Client: The target is a bacterial SCP-like extracellular protein: MHRIIHRSVAVVLCLCGAVAGGQSTVPGNTGSRVIPSDAQSALDFQNAKRHDVGAPPLQWSVQLAGVAQSWANHLAADENCRLVHTTGGHYGENLFGGAGRPYTALDAAQDWYSEIAQFHYGVLTGSNWSATGHYTQMVWRSTTSVGMGRATCPNGWIVIVAEYDPPGNYIGQKPY

My starting nanobody, numbered sequentially along the chain, is: EVQLVESGGGLVQAGGSLRLSCVASGIGSNLYYAAWYRQPPGNERDWVATILSWGTDYADSVKGRFTVSRDNAKNTLYLQMNSLEPEDTATYYCWDFDLKIWGQGTLVTVSS

Predicted structure:
């Protein structure tokens, strides 16, 4: 029985994650298949973690969510849910995929954040990016906007895409 | 379920070459952003090389000797290892960045 560990969760109650200023509100039309309550939860989670490192909060972008949704739809329709990144794009991009339950945008953000356990603050290199690059994009100081999309695949997988603008994860730079 | 399987390891004399392969299989597999790591006997896993859509990066100890590449049609990651040294002796693992999964490993032994 060799299951890929789903991007499930050691659920941690983040009781001290209350956002102090810089609160961002997701519009009722998110721009994607991510429903507004999930988009808000995923945004609040990321902004709580950005606050922890002194990075300014992200704003939800309907336009980025549309880009993320178009890519999620492409992965579902054309890639058999393979987690293929966009090429030539101008945005940072985090991808999540899994099966077995109805994964949400919040689940994806929590999975990306879990990389903090391997994170050592410093200049981004191939070494540390390969271990923690989803986390460093989430907390990248100069990134101001995020949008997320979600698609369910014919094979039962769910893919979740986040697009970040300005992009982060420049090799040779620090995330904050 | 996605699995990564490395192959191509073995015994080689110092100065020799090997090419390792890592094949991804299963629903959702891709090895699009990926890395090679190695674990010398009795030691922790060390980063070796990373491949991204826009480039590659290498540990200082292998620069100029090792080359990482990918064949998207075969869903396969490669590590070409030239000018092997005894210090390169390790179990080599591939890593899929987005799925956060490891392969099973392939042993490389470099004799002096």
């Amino acid at each position: 029985m060799h299951r890929i560990i789903h991007r499930s969760v050691a659920v941690v109650l983040c009781l001290c994650g209350a956002v102090a200023g810089g609160q961002s509100t997701v519009p009722g039309n998110t721009g994607s298949r991510v429903i507004p309550s999930d988009a808000q939860s995923a945004l609040d989670f990321q902004n709580a973690k950005r606050h922890d490192v002194g990075a300014p909060p992200l704003q939800w972008s309907v336009q980025l969510a549309g880009v993320a949704q178009s890519w999620a739809n492409h992965l579902a329709a054309d890639e058999n849910c393979r987690l293929v990144h966009t090429t030539g794009g101008h945005y940072g991009e985090n991808l999540f995929g899994g099966a077995g339950r109805p994964y949400t945008a919040l689940d994806a953000a929590q999975d990306w954040y879990s990389e903090i356990a391997q994170f050592h603050y410093g200049v981004l290199t191939g070494s540390n990016w390969s271990a923690t690059g989803h986390y460093t994009q989430m907390v990248w100081r100069s990134t101001t906007s995020v949008g997320m999309g979600r698609a369910t695949c014919p094979n039962g997988w769910i893919v979740i895409v986040a697009e970040y603008d300005p992009p982060g994860n420049y090799i040779g730079q620090k995330p904050y | 379920e996605v699995q990564l399987v490395e192959s191509g390891g073995g015994l080689v004399q110092a100065g020799g070459s090997l090419r390792l392969s890592c094949v991804a299989s299963g629903i959702g597999s891709n090895l699009y952003y990926a890395a090679w790591y190695r674990q010398p006997p009795g030691n922790e896993r060390d980063w070796v090389a990373t491949i991204l859509s826009w480039g590659t990066d290498y540990a200082d100890s292998v620069k100029g000797r090792f080359t990482v590449s990918r064949d998207n049609a075969k869903n396969t990651l490669y590590l070409q290892m030239n000018s092997l040294e005894p210090e390169d002796t390790a179990t080599y693992y591939c890593w899929d960045f987005d799925l956060k999964i490891w392969g099973q490993g392939t042993l490389v032994t470099v004799s002096s």

Consultant: All structures and binding effects we discuss are computed, not measured.

Client: The first round pairs N30E and Y33F in the binder's CDR1. Asn30 touches the target's Arg82 and Leu83, hydrogen bonding to the latter's backbone, while Tyr33 lies against target His85 and Trp129.

Consultant: Predicted binding is much weaker, and the binder has no reliable placement. Glutamate lacks asparagine's hydrogen-bond donor, which may matter, but either mutation could be responsible.

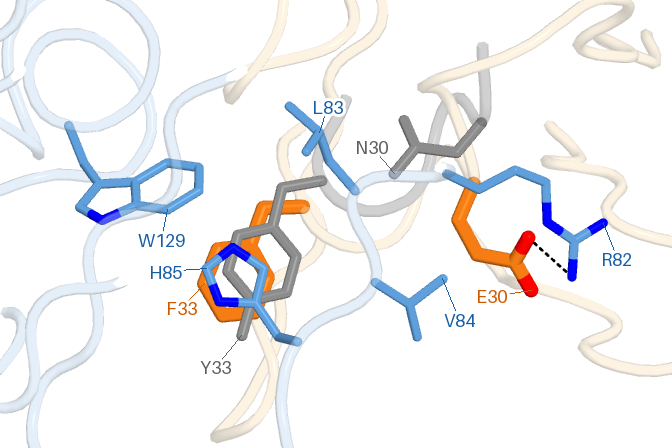
N30E and Y33F near target Arg82, Leu83, His85 and Trp129, with old side chains gray, new ones orange and target residues blue. Here and below, any dashes link polar atoms that lie close in one sampled model; some don't hold up in repeat predictions, and the text doesn't count them.

Client: What about G28Y with D57N? Gly28 grazes the target's Asn80–Leu83 loop and Trp157, and Asp57 in CDR2 hydrogen bonds to the target's Gly126 backbone.

Consultant: The modelled interface deteriorates sharply, leaving no dependable pose. Tyrosine may not fit the space around glycine.

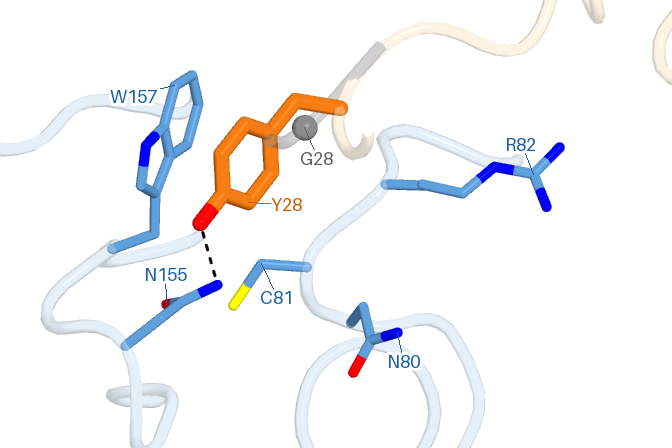
G28Y with target Asn80, Cys81, Arg82 and Trp157.

Client: Next come S29V and Y32L. Ser29 only brushes target Arg82, while Tyr32 rests against target Val84 and His85.

Consultant: This pair is predicted to be strongly deleterious. The binding geometry is uncertain, though losing tyrosine's broad ring could contribute.

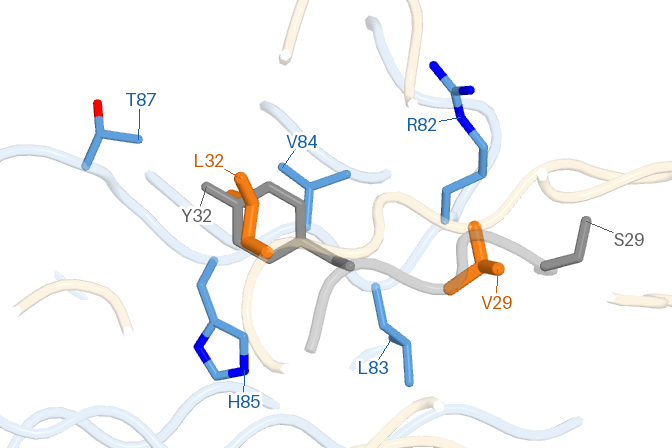
Y32L and S29V beside target Arg82, Val84 and His85.

Client: And Y33S with L99N? Tyr33 meets target His85 and Trp129, and Leu99 in CDR3 meets target Leu83 and Trp157.

Consultant: The variant is predicted to bind far more weakly, without a trustworthy pose. Both mutations remove hydrophobic surface, a plausible cost.

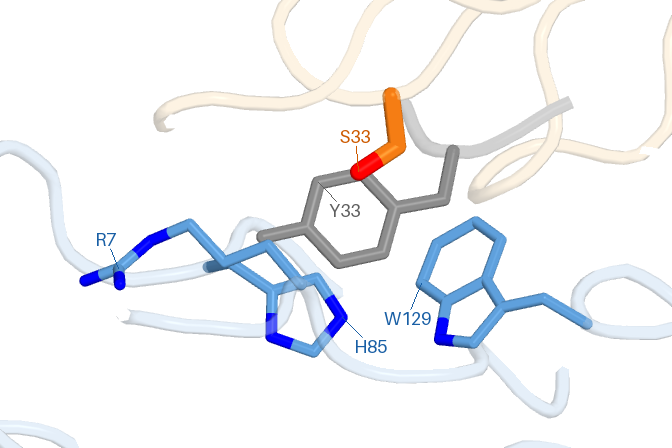
Y33S near target His85 and Trp129.

Client: Suppose Y33Q comes with F97H. Tyr33 has those same partners, and Phe97 in CDR3 nestles among target Trp129, Ser130, Gly133 and His134.

Consultant: Predicted binding is weaker. Gln33 keeps its partners and hydrogen bonds to His85. His97 hydrogen bonds to His134 and the Ser130 backbone but loses Gly133, and binder Asp98 stops packing against His85. The new bonds apparently cannot replace close contact from the larger rings.

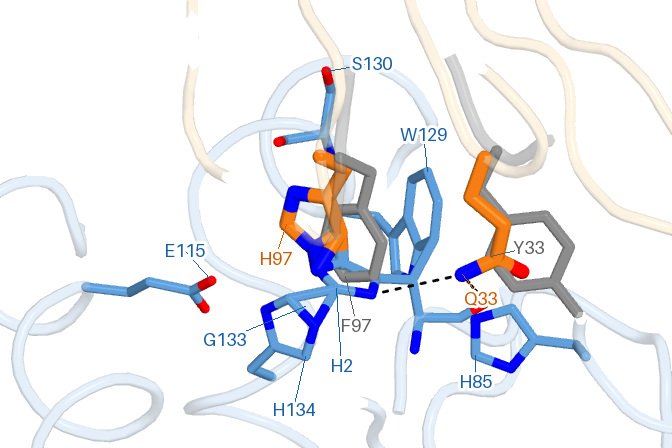
F97H and Y33Q among target His85, Trp129, Ser130 and His134.

Client: How do S29F and L52F fare? Ser29 skims target Arg82, and Leu52 in CDR2 leans on target Trp129.

Consultant: They are predicted to be deleterious, and the binder's position is unresolved. Either added ring might crowd its surroundings.

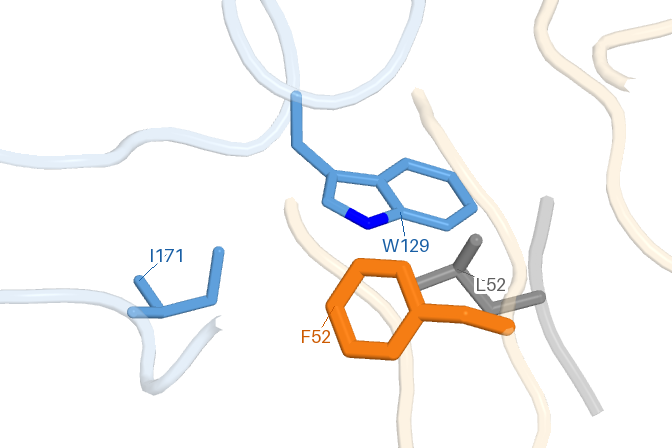
L52F beside target Trp129.

Client: This round combines S29L, Y32V and F97M. The old residues lie, respectively, near target Arg82, against Val84 and His85, and along the Trp129–His134 helix.

Consultant: The modelled interface deteriorates, with no credible pose to inspect. Flat aromatic side chains may suit positions 32 and 97 better.

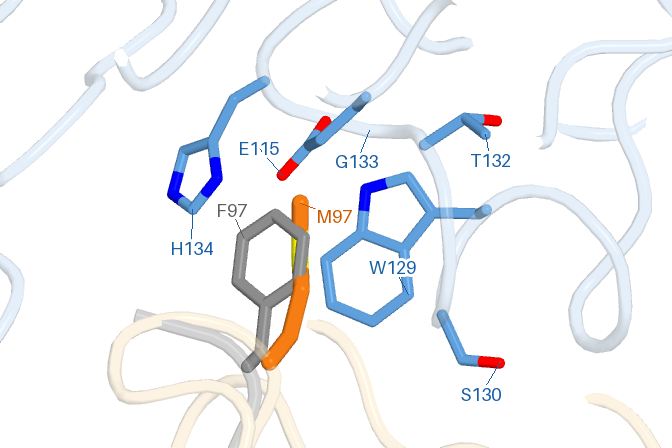
F97M with target Trp129, Ser130, Gly133 and His134.

Client: What of F97L, D98H and L99N? Phe97 covers that helix, Asp98 touches target Leu83 and hydrogen bonds to His85 and His134, and Leu99 contacts Leu83 and Trp157.

Consultant: Predicted binding is much weaker, and no pose is convincing. CDR3 gives up a hydrophobic ring, a carboxylate and a greasy contact together, so their costs cannot be separated.

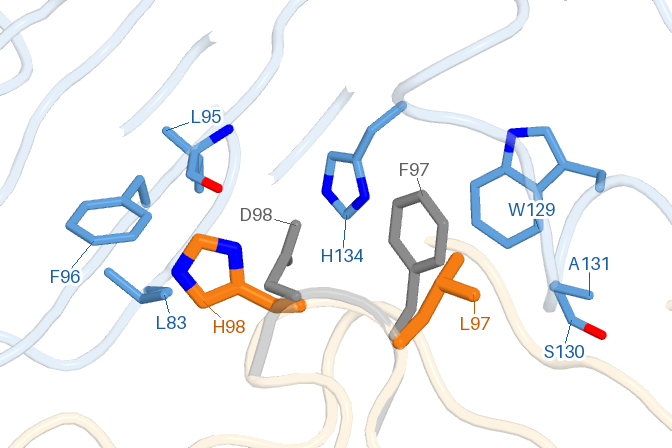
D98H and F97L, overlaid on the earlier design's pose, near target Leu83, Trp129 and His134.

Client: Now L52I, W54G and Y58T, all in CDR2. Leu52 touches target Trp129, while Trp54 and Tyr58 have no persistent target partner.

Consultant: The design is predicted to bind far more tightly and becomes the baseline. Ile52 still meets Trp129, and Gly54 and Thr58 make no lasting contact. Binder Asn72 and the Asn30 backbone gain hydrogen bonds to target Arg82, while Thr50 and Asp57 lose theirs to Gly126. Shedding bulky rings may let the binder settle differently, but the local contacts don't explain the gain.

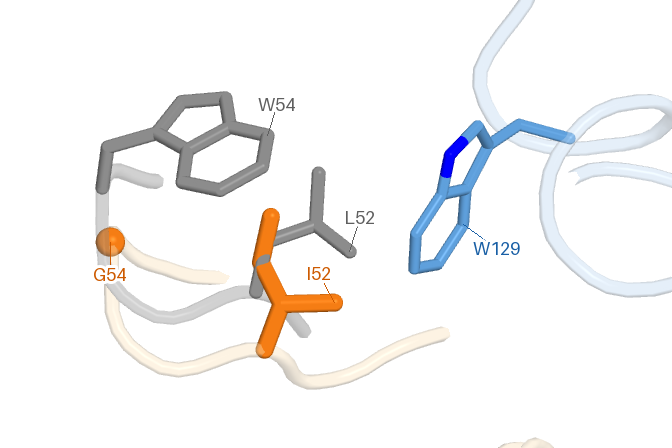
L52I and W54G with target Trp129.

Client: What happens with I27F and L99Y? Ile27 in CDR1 touches target Asn155 and Trp157, and Leu99 touches Leu83.

Consultant: The modelled interface deteriorates markedly and the pose shifts. Phe27 contacts Asn80 instead, and Tyr99 lies against Leu83, hydrogen bonding to its backbone. Binder Val2 leaves Trp157, and Asn30 loses its bonds to Arg82 and Leu83. The larger rings seem to displace CDR1.

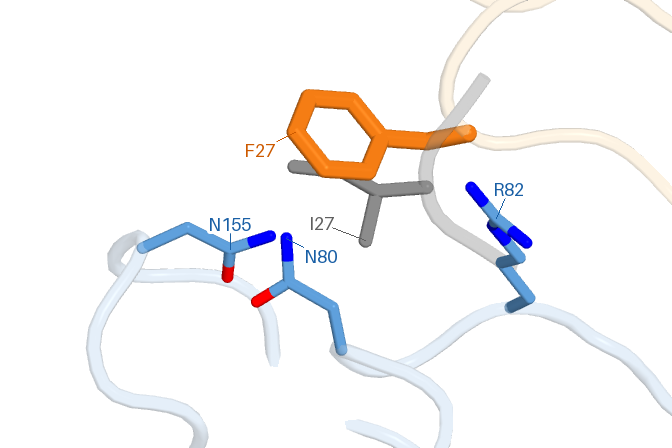
I27F near target Asn80, Arg82 and Asn155, with the old binder overlaid on the new pose.

Client: Take I27S with F97Y. Ile27 contacts target Asn155 and Trp157, and Phe97 sits along the Trp129–His134 helix.

Consultant: Predicted binding is stronger, so both enter the baseline. Ser27 gives up Asn155 but stays against Trp157 and hydrogen bonds to it. Tyr97 keeps phenylalanine's contacts and adds a bond to the His134 backbone. Either hydroxyl may help by supplying a bond while preserving the fit.

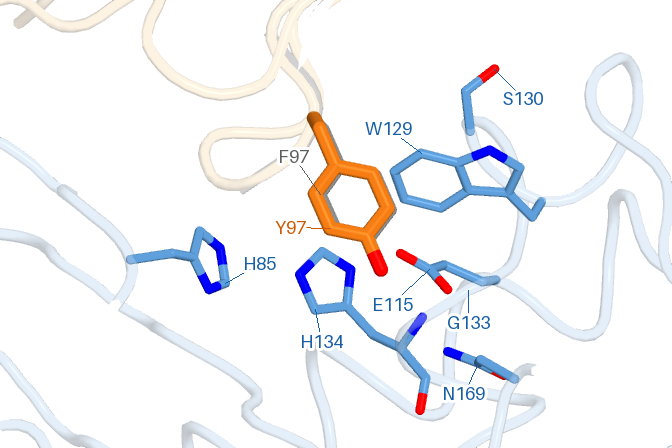
F97Y among target Trp129, Ser130, Gly133 and His134.

Client: And N30I with Y97H? Asn30 hydrogen bonds to target Arg82 and Leu83, and Tyr97 has the helix contacts you just described.

Consultant: These are predicted to be severely deleterious, with no reliable docking. Isoleucine cannot hydrogen bond through its side chain, and histidine offers a smaller ring, so both are suspects.

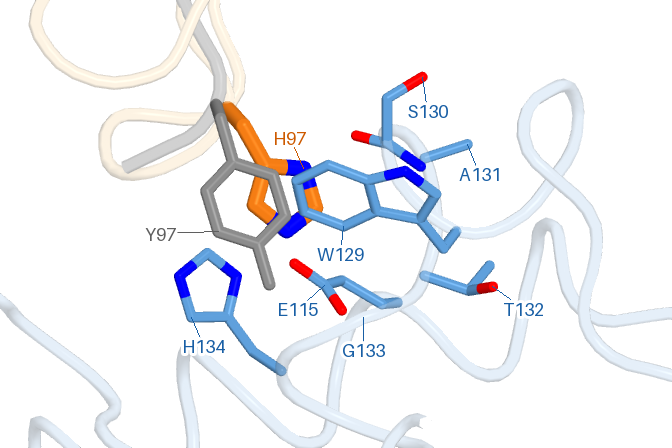
Y97H, overlaid on the earlier design's pose, near target Trp129, Ser130 and His134.

Client: Consider Y32Q and D98E. Tyr32 touches target Arg82, Val84 and His85. Asp98 touches Leu83 and Leu95 and hydrogen bonds to His85 and His134.

Consultant: The variant is predicted to bind much more weakly, in a different pose. Both new residues hydrogen bond to the His85 backbone, and Glu98 touches Val84 and His85, but its link to His134 is gone. Aspartate's shorter reach may matter as much as its charge, although losing Tyr32 confounds this.

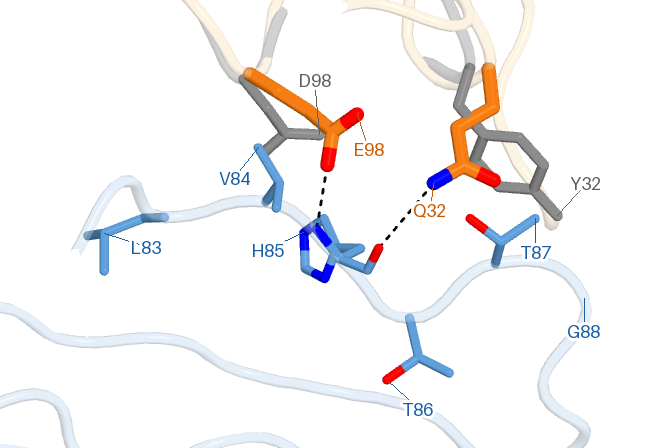
D98E and Y32Q near target Val84 and His85, with the old binder overlaid on the new pose.

Client: How about T50A and S53D in CDR2? Thr50 rests against target Trp129, and Ser53 only grazes His85 through Thr87.

Consultant: The modelled interface improves, giving a new baseline. Ala50 just brushes Ser130, and Asp53 just brushes Trp129. Binder Trp47 replaces Tyr37 in hydrogen bonding to Ser130, and Asp57 regains its bond to the Gly126 backbone. The benefit may be indirect, perhaps from extra room at position 50.

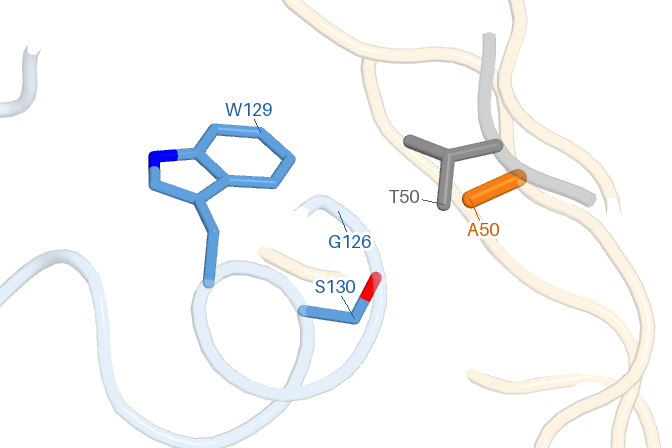
T50A beside target Gly126, Trp129 and Ser130.

Client: What do Y32R and Y97N do? Tyr32 lies against target Val84 and His85, while Tyr97 covers the helix, hydrogen bonding to Trp129 and His134.

Consultant: Predicted binding is far weaker, and the placement is uncertain. Polar groups probably cannot substitute for the lost aromatic surfaces.

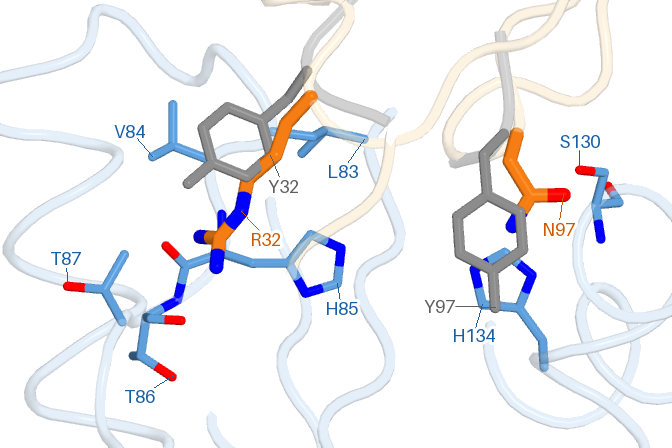
Y97N and Y32R, overlaid on the earlier design's pose, near target Val84, His85 and His134.

Client: And S27Y with L31F? Ser27 hydrogen bonds to target Trp157, and Leu31's backbone to target Arg82.

Consultant: The pair is predicted to be strongly deleterious. Tyr27 touches Asn80, Asn155 and Trp157 and hydrogen bonds to Asn80, but Phe31 has no lasting contact, and binder Asn30 loses its bonds to Arg82 and Leu83. As in the I27F round, added bulk may pull CDR1 out of register.

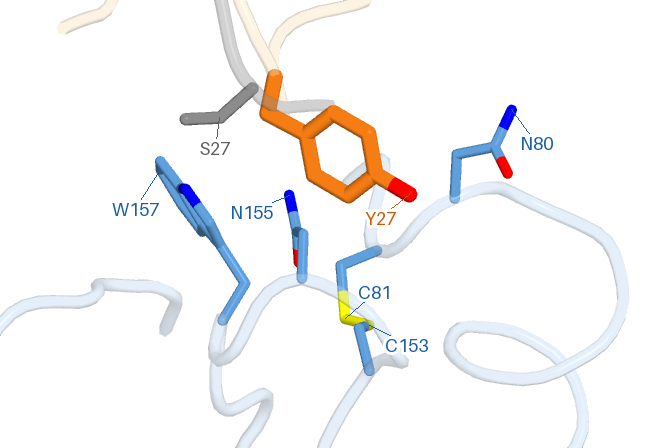
S27Y among target Asn80, Asn155 and Trp157.

Client: Which design is best overall?

Consultant: The one carrying I27S, T50A, L52I, S53D, W54G, Y58T and F97Y. Its modelled interface is confident, and it is predicted to bind far more tightly than the start: EVQLVESGGGLVQAGGSLRLSCVASGSGSNLYYAAWYRQPPGNERDWVAAIIDGGTDTADSVKGRFTVSRDNAKNTLYLQMNSLEPEDTATYYCWDYDLKIWGQGTLVTVSS

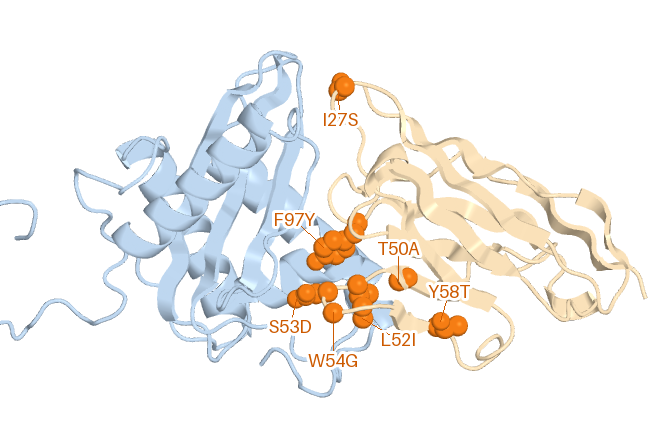
The final complex, with the target pale blue, the binder pale orange and side chains that differ from the start as orange spheres.

Client: So what does this target want from a binder?

Consultant: The predictions favor aromatic rings at binder positions 32, 33 and 97, covering target Val84, His85, Trp129 and His134, with tyrosine at each in the best design. They favor short polar side chains at Ser27 for target Trp157, Asn30 for the Leu83 backbone, and Asp98 for His85 and His134. Hydrophobic Leu99 meets target Leu83 and Trp157, and Ile52 meets Trp129.

Around that core, binder Lys100 forms salt bridges with target Asp111 and Glu115, and Asn72 and Asn75 hydrogen bond to Arg82. Binder Trp47 and Trp95 bond to target Ser130, and Asp57 to Gly126.

The predictions favor smaller residues at 50, 54 and 58, and disfavor bulk at 27 through 29, losing the core rings, or disturbing Asn30 and Asp98. Since mutations always come in groups, each single-position preference remains an inference.